The antibody Fv considered here covers a helical surface of tubulin-specific chaperone A, where a few aliphatic side chains and a proline lie among acidic, basic and amide groups. All structures and effects on binding described below are computed, and none is measured.

The target sequence is MADNAASLRQLKIKTGVVRRLVKEKAMYEKEVIDQQARIDKLKANNEDEYVIKKQIEVLQESENIIPDCQKRIKAAIADLQRLLENESNLASCEEYEVAKKLLSEVTAQ

The starting design is VH: QVQLQESGPGLVKPSQTLSLTCSFSGFSLSSPYTGVGWIRQPSGKGLEWLAHILWTDYKRYNPSLKSRLTISKDTSKNQVSLKITSVTAADTAVYFCAHFIFVQKYFDYWGQGTLVTVSS VL: DIQMTQSTSSLSASVGDRVTITCRASQSVGAWLNWYQQKPGKAVKLLIYYIDMLASGVPSRFSGSGSGTDYTLTISSLQQEDFATYFCQQTKNLPYTFGQGTKLEIK

This is the structural model for those sequences.
């Protein structure tokens, strides 16, 4: 029915939002790790203290993005969960199973 | 599943070196995003973060104690060690090790703690 | 160093009560605020990270809020097992620092 088509579209969209946000958080997490390793190399090589300080500031900026990403992920998960609860009539659809699997993987963290 | 356990001498004389070992299971310091930290609690007082070591061997120390602290890891044994030199009565405390999640910056699993008394 | 202050050292309440524990930072710590629970002779337990994110296995009666320098931990309906000491912790800057603790006693 037309209502089911709209619900399936929302299901795909909200699933995509969760997946994209999780990927973005992972990217920032890797950047923080890489930045920390760069700072460690600078210190081990006795590089200029001003250069090290500036790299620490860049690291802190990257770190501060992570809590925001986590809160956005929590909100996106809650939004997707509400959709799944309200549209249980779609449980036979592949899109529904994909969304449930994604939620299971993300909330197991 | 994650478990940590501290072991230490119980009693240490002033001016000696206090050595502590954290043995853990359920995670490995060969895995990214992980670390182990040491926190202590003097009797009837609050918690004081001492140091942590990451899977990369990157180390951080509480600046007020840095000259006396050494943290190290043995990844193959799932152990982390902490040494505190030149101890005084002020170092009497319960010592905890805890699993540290580096990017999220929290200590999610702690050991039961081990009491160390510094006394003549 | 960033000082964390829990102005109430001891708080008495009854089972079923709504309890609020406060924590103030000497400067803004943003989202880098955790809460821990400690019972005598037991391992410390993480309750909340990033101000309001419940750690795994923590009952939903626990919640966190706050921003900038002022943060709270709330227990919506106190249970017998919630008798403990509660610590806030900032992890914005090294050294990571804890509040002095608030001991929750059951009447």

Numbering runs sequentially along each chain. Binder residues carry the prefix VH or VL, and unprefixed residues belong to the target. Each candidate is compared with the parent sequence, meaning the best design up to that point.

The first candidate carries VL W32→Y in CDR-L1, where the tryptophan rests against E63 and P67 and hydrogen-bonds to N64. It underperforms in silico and is set aside. No reliable pose emerges, but the smaller ring may be unable to supply both the packing and the bond.

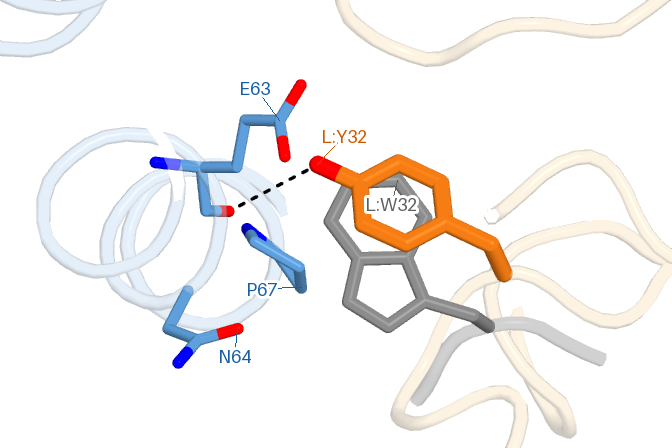
VL W32→Y beside E63, N64 and P67, with the old side chain gray, the new one orange and target residues blue. In every panel, a dashed line is a polar contact in that particular model; the description keeps to bonds found in a majority of the models.

VH F102→L replaces a CDR-H3 ring that lies on V32, I33 and Q36. This candidate also underperforms. Its placement is uncertain, so the contacts offer no explanation.

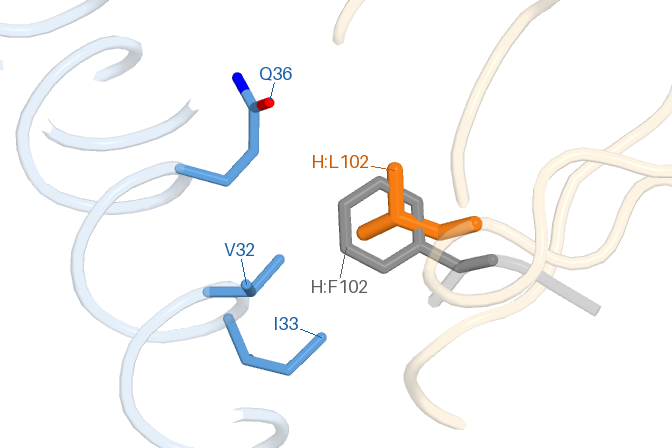
VH F102→L with V32, I33 and Q36.

VH Y33→F and VL Y50→F each remove a hydroxyl. The CDR-H1 tyrosine touches E29 and I33, while the CDR-L2 tyrosine covers P67 and Q70 and has a backbone hydrogen bond with K71. The pair underperforms the parent sequence. No dependable structure results, and this comparison cannot separate the edits.

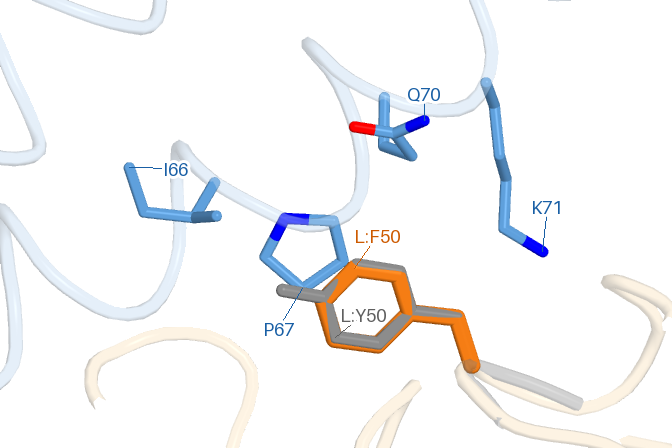
VL Y50→F among I66, P67, Q70 and K71.

The next candidate combines VH Y58→I with VL D52→W. The tyrosine, in CDR-H2, contacts D40 and hydrogen-bonds to Q36, and the aspartate, in CDR-L2, forms a salt bridge with K71. Performance in silico is about level, and the parent sequence stays. Isoleucine retains only D40, tryptophan lies along K71 and K74, and VL Y50 loses its backbone bond. The new packing, with a salt bridge gained between VH R60 and D40, may offset the lost polar contacts.

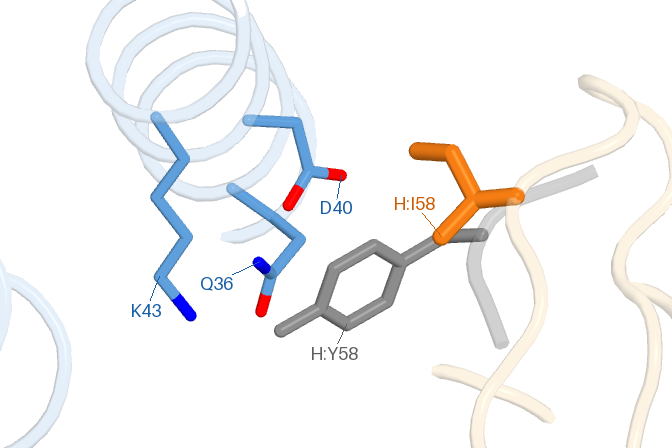
VH Y58→I near Q36, D40 and K43.

VH K105→I replaces the CDR-H3 lysine that pairs with E63, and VL W32→R replaces the indole over E63, N64 and P67. Together they underperform. The complex is not confidently modelled, and the loss of either the salt bridge or the aromatic cover could be responsible.

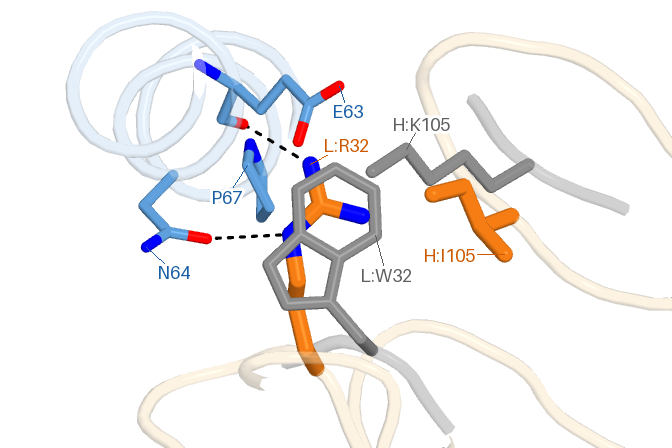
VL W32→R and VH K105→I with E63, N64 and P67.

VH F102→W enlarges the ring that meets V32, I33 and Q36. The parent sequence outperforms this candidate, which has no trustworthy pose. Since the smaller leucine also loses ground, size alone seems a poor guide here.

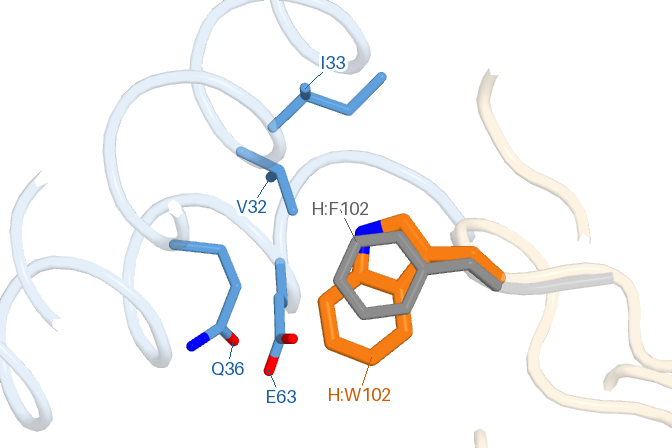
VH F102→W laid onto the earlier pose, near V32, I33, Q36 and E63.

VL Y50→F now appears alone, at the tyrosine contacting P67, Q70 and K71. It underperforms in silico. The hydroxyl therefore seems useful, perhaps because it suits these polar neighbours, although the pose is too uncertain to show how.

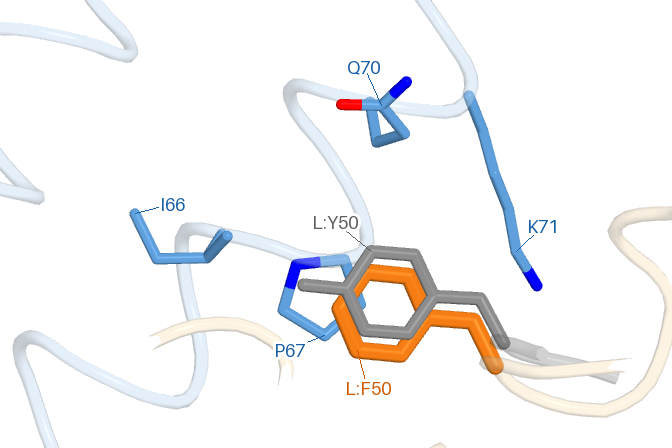
VL Y50→F beside I66, P67, Q70 and K71.

VL Y50→V takes the same ring away from P67 and Q70, accompanied by VL N93→Q at a CDR-L3 position that grazes Q60. The combination underperforms and cannot be placed reliably. Valine, like phenylalanine, may be a poor stand-in for tyrosine, though the second edit could contribute.

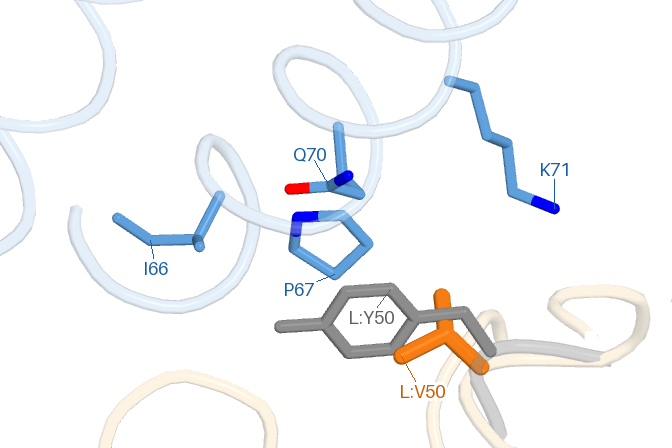
VL Y50→V superimposed on the earlier pose, with I66, P67, Q70 and K71.

VL Y50→V is next paired with VH V103→K, at a CDR-H3 valine touching E29 and I66. Again the candidate underperforms, leaving the starting design as the parent sequence. With no credible pose, it is unclear whether lysine reaches the acidic E29, and its effect is entangled with the loss of the tyrosine.

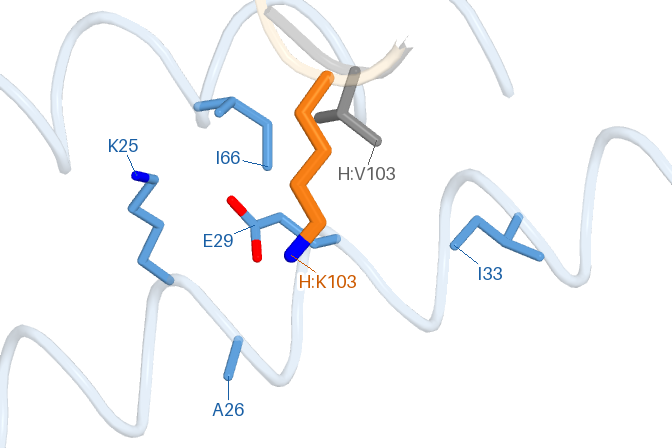
VH V103→K laid onto the earlier pose, near K25, E29, I33 and I66.

VH R60→Y exchanges a CDR-H2 arginine that sits close to the positively charged K43. This candidate outperforms in silico and becomes the parent sequence. The tyrosine only brushes Q36 and D40, and VH Y58 stops packing against Q36, so relief of charge repulsion is a likelier cause than added contact.

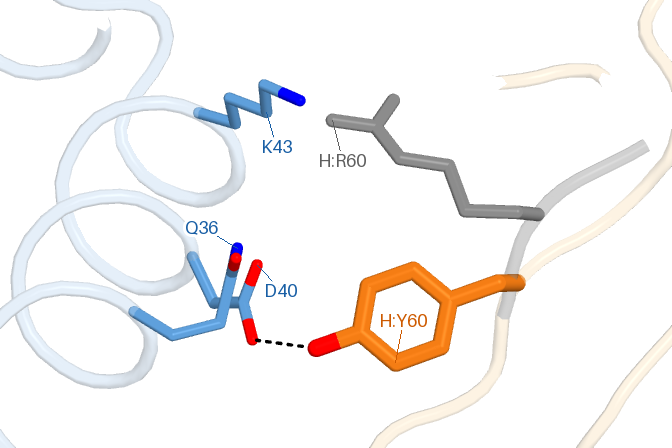
VH R60→Y with Q36, D40 and K43.

VH Y58→T and VH F102→I substitute β-branched residues for two rings, the first resting on D40 and the second on V32, I33 and Q36. The pair outperforms by a wide margin, and both edits are carried forward. Threonine scarcely reaches D40, isoleucine just meets I33, and VH V103 loses I66. These sparser contacts do not explain the gain.

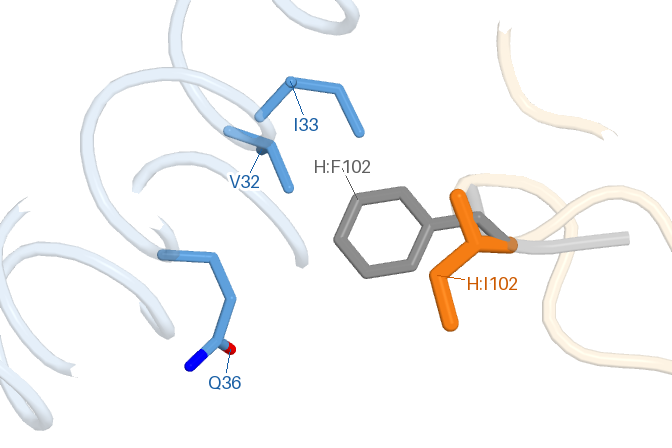
VH F102→I beside V32, I33 and Q36.

VH I102→F returns the ring to a position now in light contact with I33. The candidate underperforms heavily, so isoleucine stays. Yet phenylalanine recovers V32, I33 and Q36, VH V103 regains I66, and VH Y60 bonds to Q36. The reversal isolates a preference for isoleucine that the extent of contact would not suggest. Given the earlier leucine and tryptophan results, its compact, β-branched shape may suit the loop.

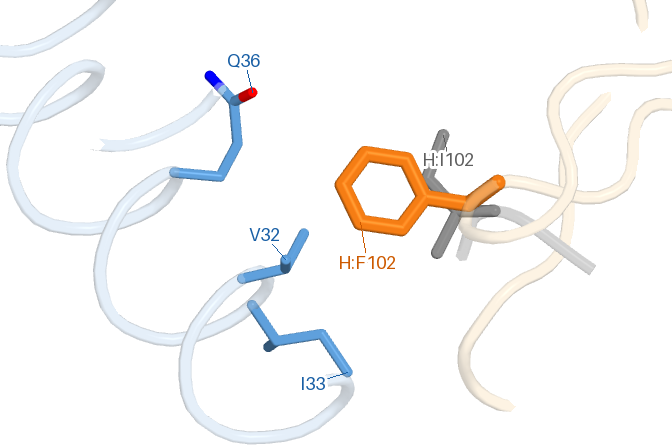
VH I102→F beside V32, I33 and Q36.

VH W55→Y alters the CDR-H2 tryptophan lying on I33, while VH V103→L lengthens the valine now against E29, V32 and I33. The parent sequence outperforms the pair. Leucine keeps the same partners and VH T58 gains a hydrogen bond to D40, but tyrosine hardly reaches I33. Reduced cover of that hydrophobic residue is a plausible cause, though neither edit is tested alone.

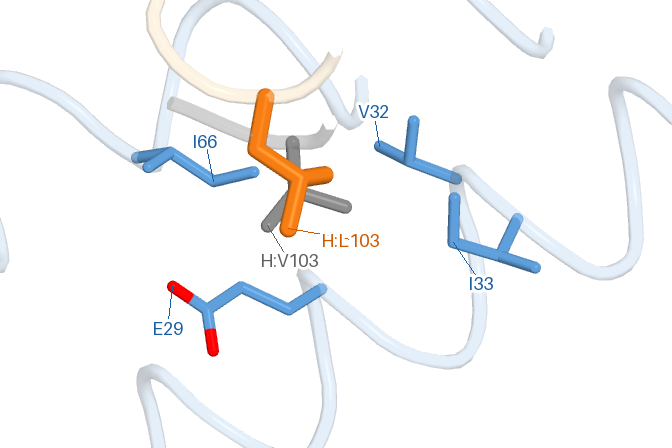
VH V103→L among E29, V32, I33 and I66.

VL W32→Q replaces the indole at E63, N64 and P67, and VL M53→Y replaces a CDR-L2 methionine lying along Q70, K71 and K74. This candidate underperforms severely. Its pose is unresolved, but the result fits the other losses of this tryptophan, and a rigid ring may also sit less easily than methionine.

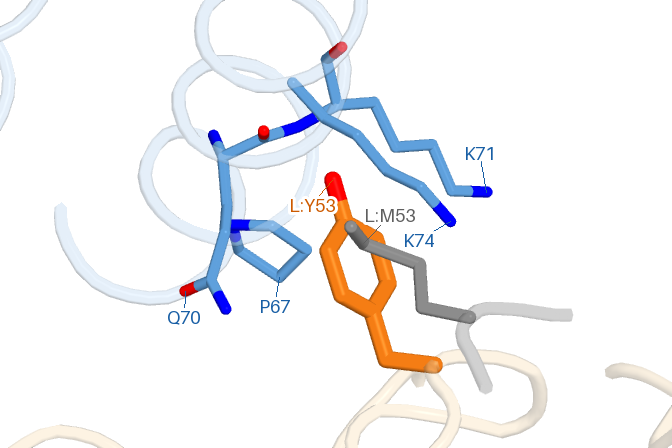
VL M53→Y near P67, Q70, K71 and K74.

VH Y60→Q changes a tyrosine that now hydrogen-bonds to D40, and VL L54→M changes a CDR-L2 leucine at the fringe of K74. The result underperforms in silico and is not kept. Glutamine only skims Q36 and methionine finds no stable partner, so the lost bond to D40 may be the main cost.

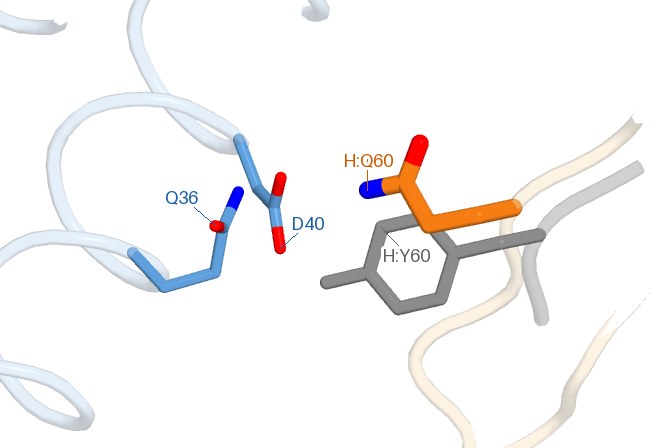
VH Y60→Q with Q36 and D40.

VH Y33→G removes a side chain resting on the target's I33, while VH T58→Y restores a ring where threonine grazes D40. The candidate outperforms the parent sequence and replaces it. Glycine makes little contact, but tyrosine spans D40, K43 and A44. VH L54 and VH W55 gain Q36 and VH T56 gains A37, while VL M53 loses K71. CDR-H2 appears to settle more closely on the helix, an effect that cannot be assigned to either edit alone.

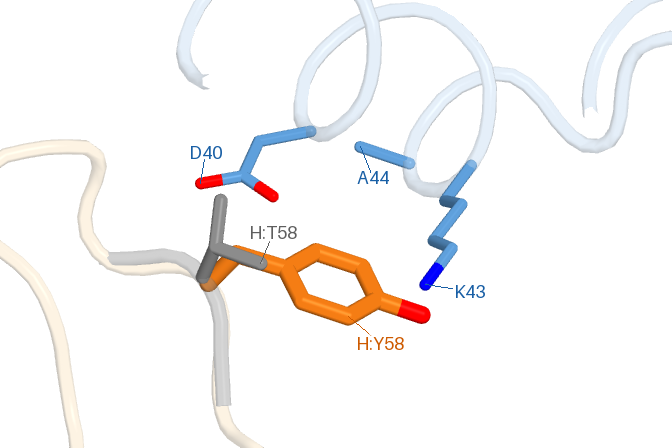
VH T58→Y with D40, K43 and A44, the old binder laid onto the new pose.

VL D52→R reverses the charge of the aspartate paired with K71. It underperforms by a large margin and is dropped. No reliable pose is available, but exchanging a salt bridge for repulsion would explain why arginine is costly when the candidate with a neutral tryptophan here holds level.

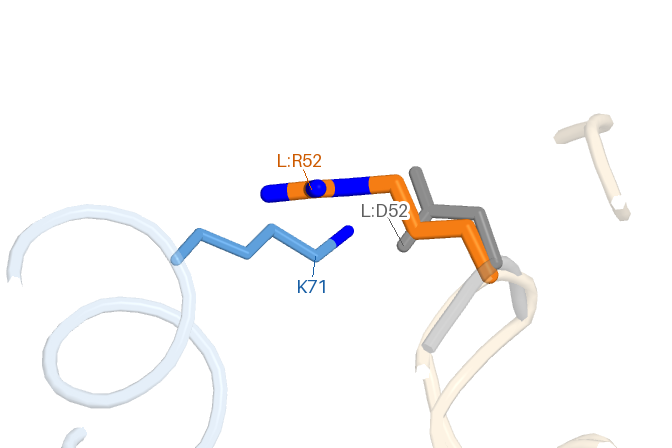
VL D52→R laid onto the earlier pose, beside K71.

The best design overall carries VH Y33→G, VH R60→Y and VH F102→I, with VH Y58 back in its starting form. It far outperforms the starting design in silico, and its interface is predicted with confidence.

Its sequence is VH: QVQLQESGPGLVKPSQTLSLTCSFSGFSLSSPGTGVGWIRQPSGKGLEWLAHILWTDYKYYNPSLKSRLTISKDTSKNQVSLKITSVTAADTAVYFCAHFIIVQKYFDYWGQGTLVTVSS VL: DIQMTQSTSSLSASVGDRVTITCRASQSVGAWLNWYQQKPGKAVKLLIYYIDMLASGVPSRFSGSGSGTDYTLTISSLQQEDFATYFCQQTKNLPYTFGQGTKLEIK

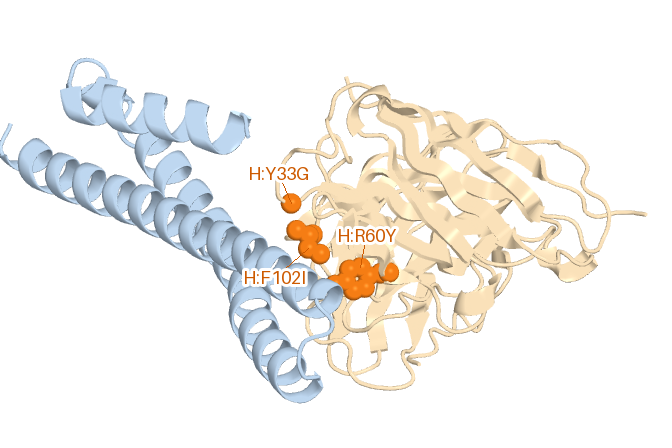
The whole final complex, with the target pale blue, the binder pale orange and side chains that differ from the start as orange spheres.

Along the target helix from E29 to A44, the predictions favor aromatic and hydroxyl-bearing residues in CDR-H2. VH W55 covers I33, Q36 and A37, VH Y58 reaches K43 and A44, and VH T56 and VH Y60 hydrogen-bond to D40. In CDR-H3 they favor the compact, β-branched VH I102 and VH V103, whereas VH position 33 can do without a ring, at least alongside VH Y58. From E63 to K74, they favor VL W32 and VL Y50 around P67, with VL M53 beside them and complementary charges at either side, VH K105 for E63 and VL D52 for K71.

For predicted binding, the choices to avoid are positive charge facing K43 or K71, replacement of VL W32 or VL Y50 even by a similar ring, and leucine or a large aromatic at VH position 102, where more contact does not make a better design.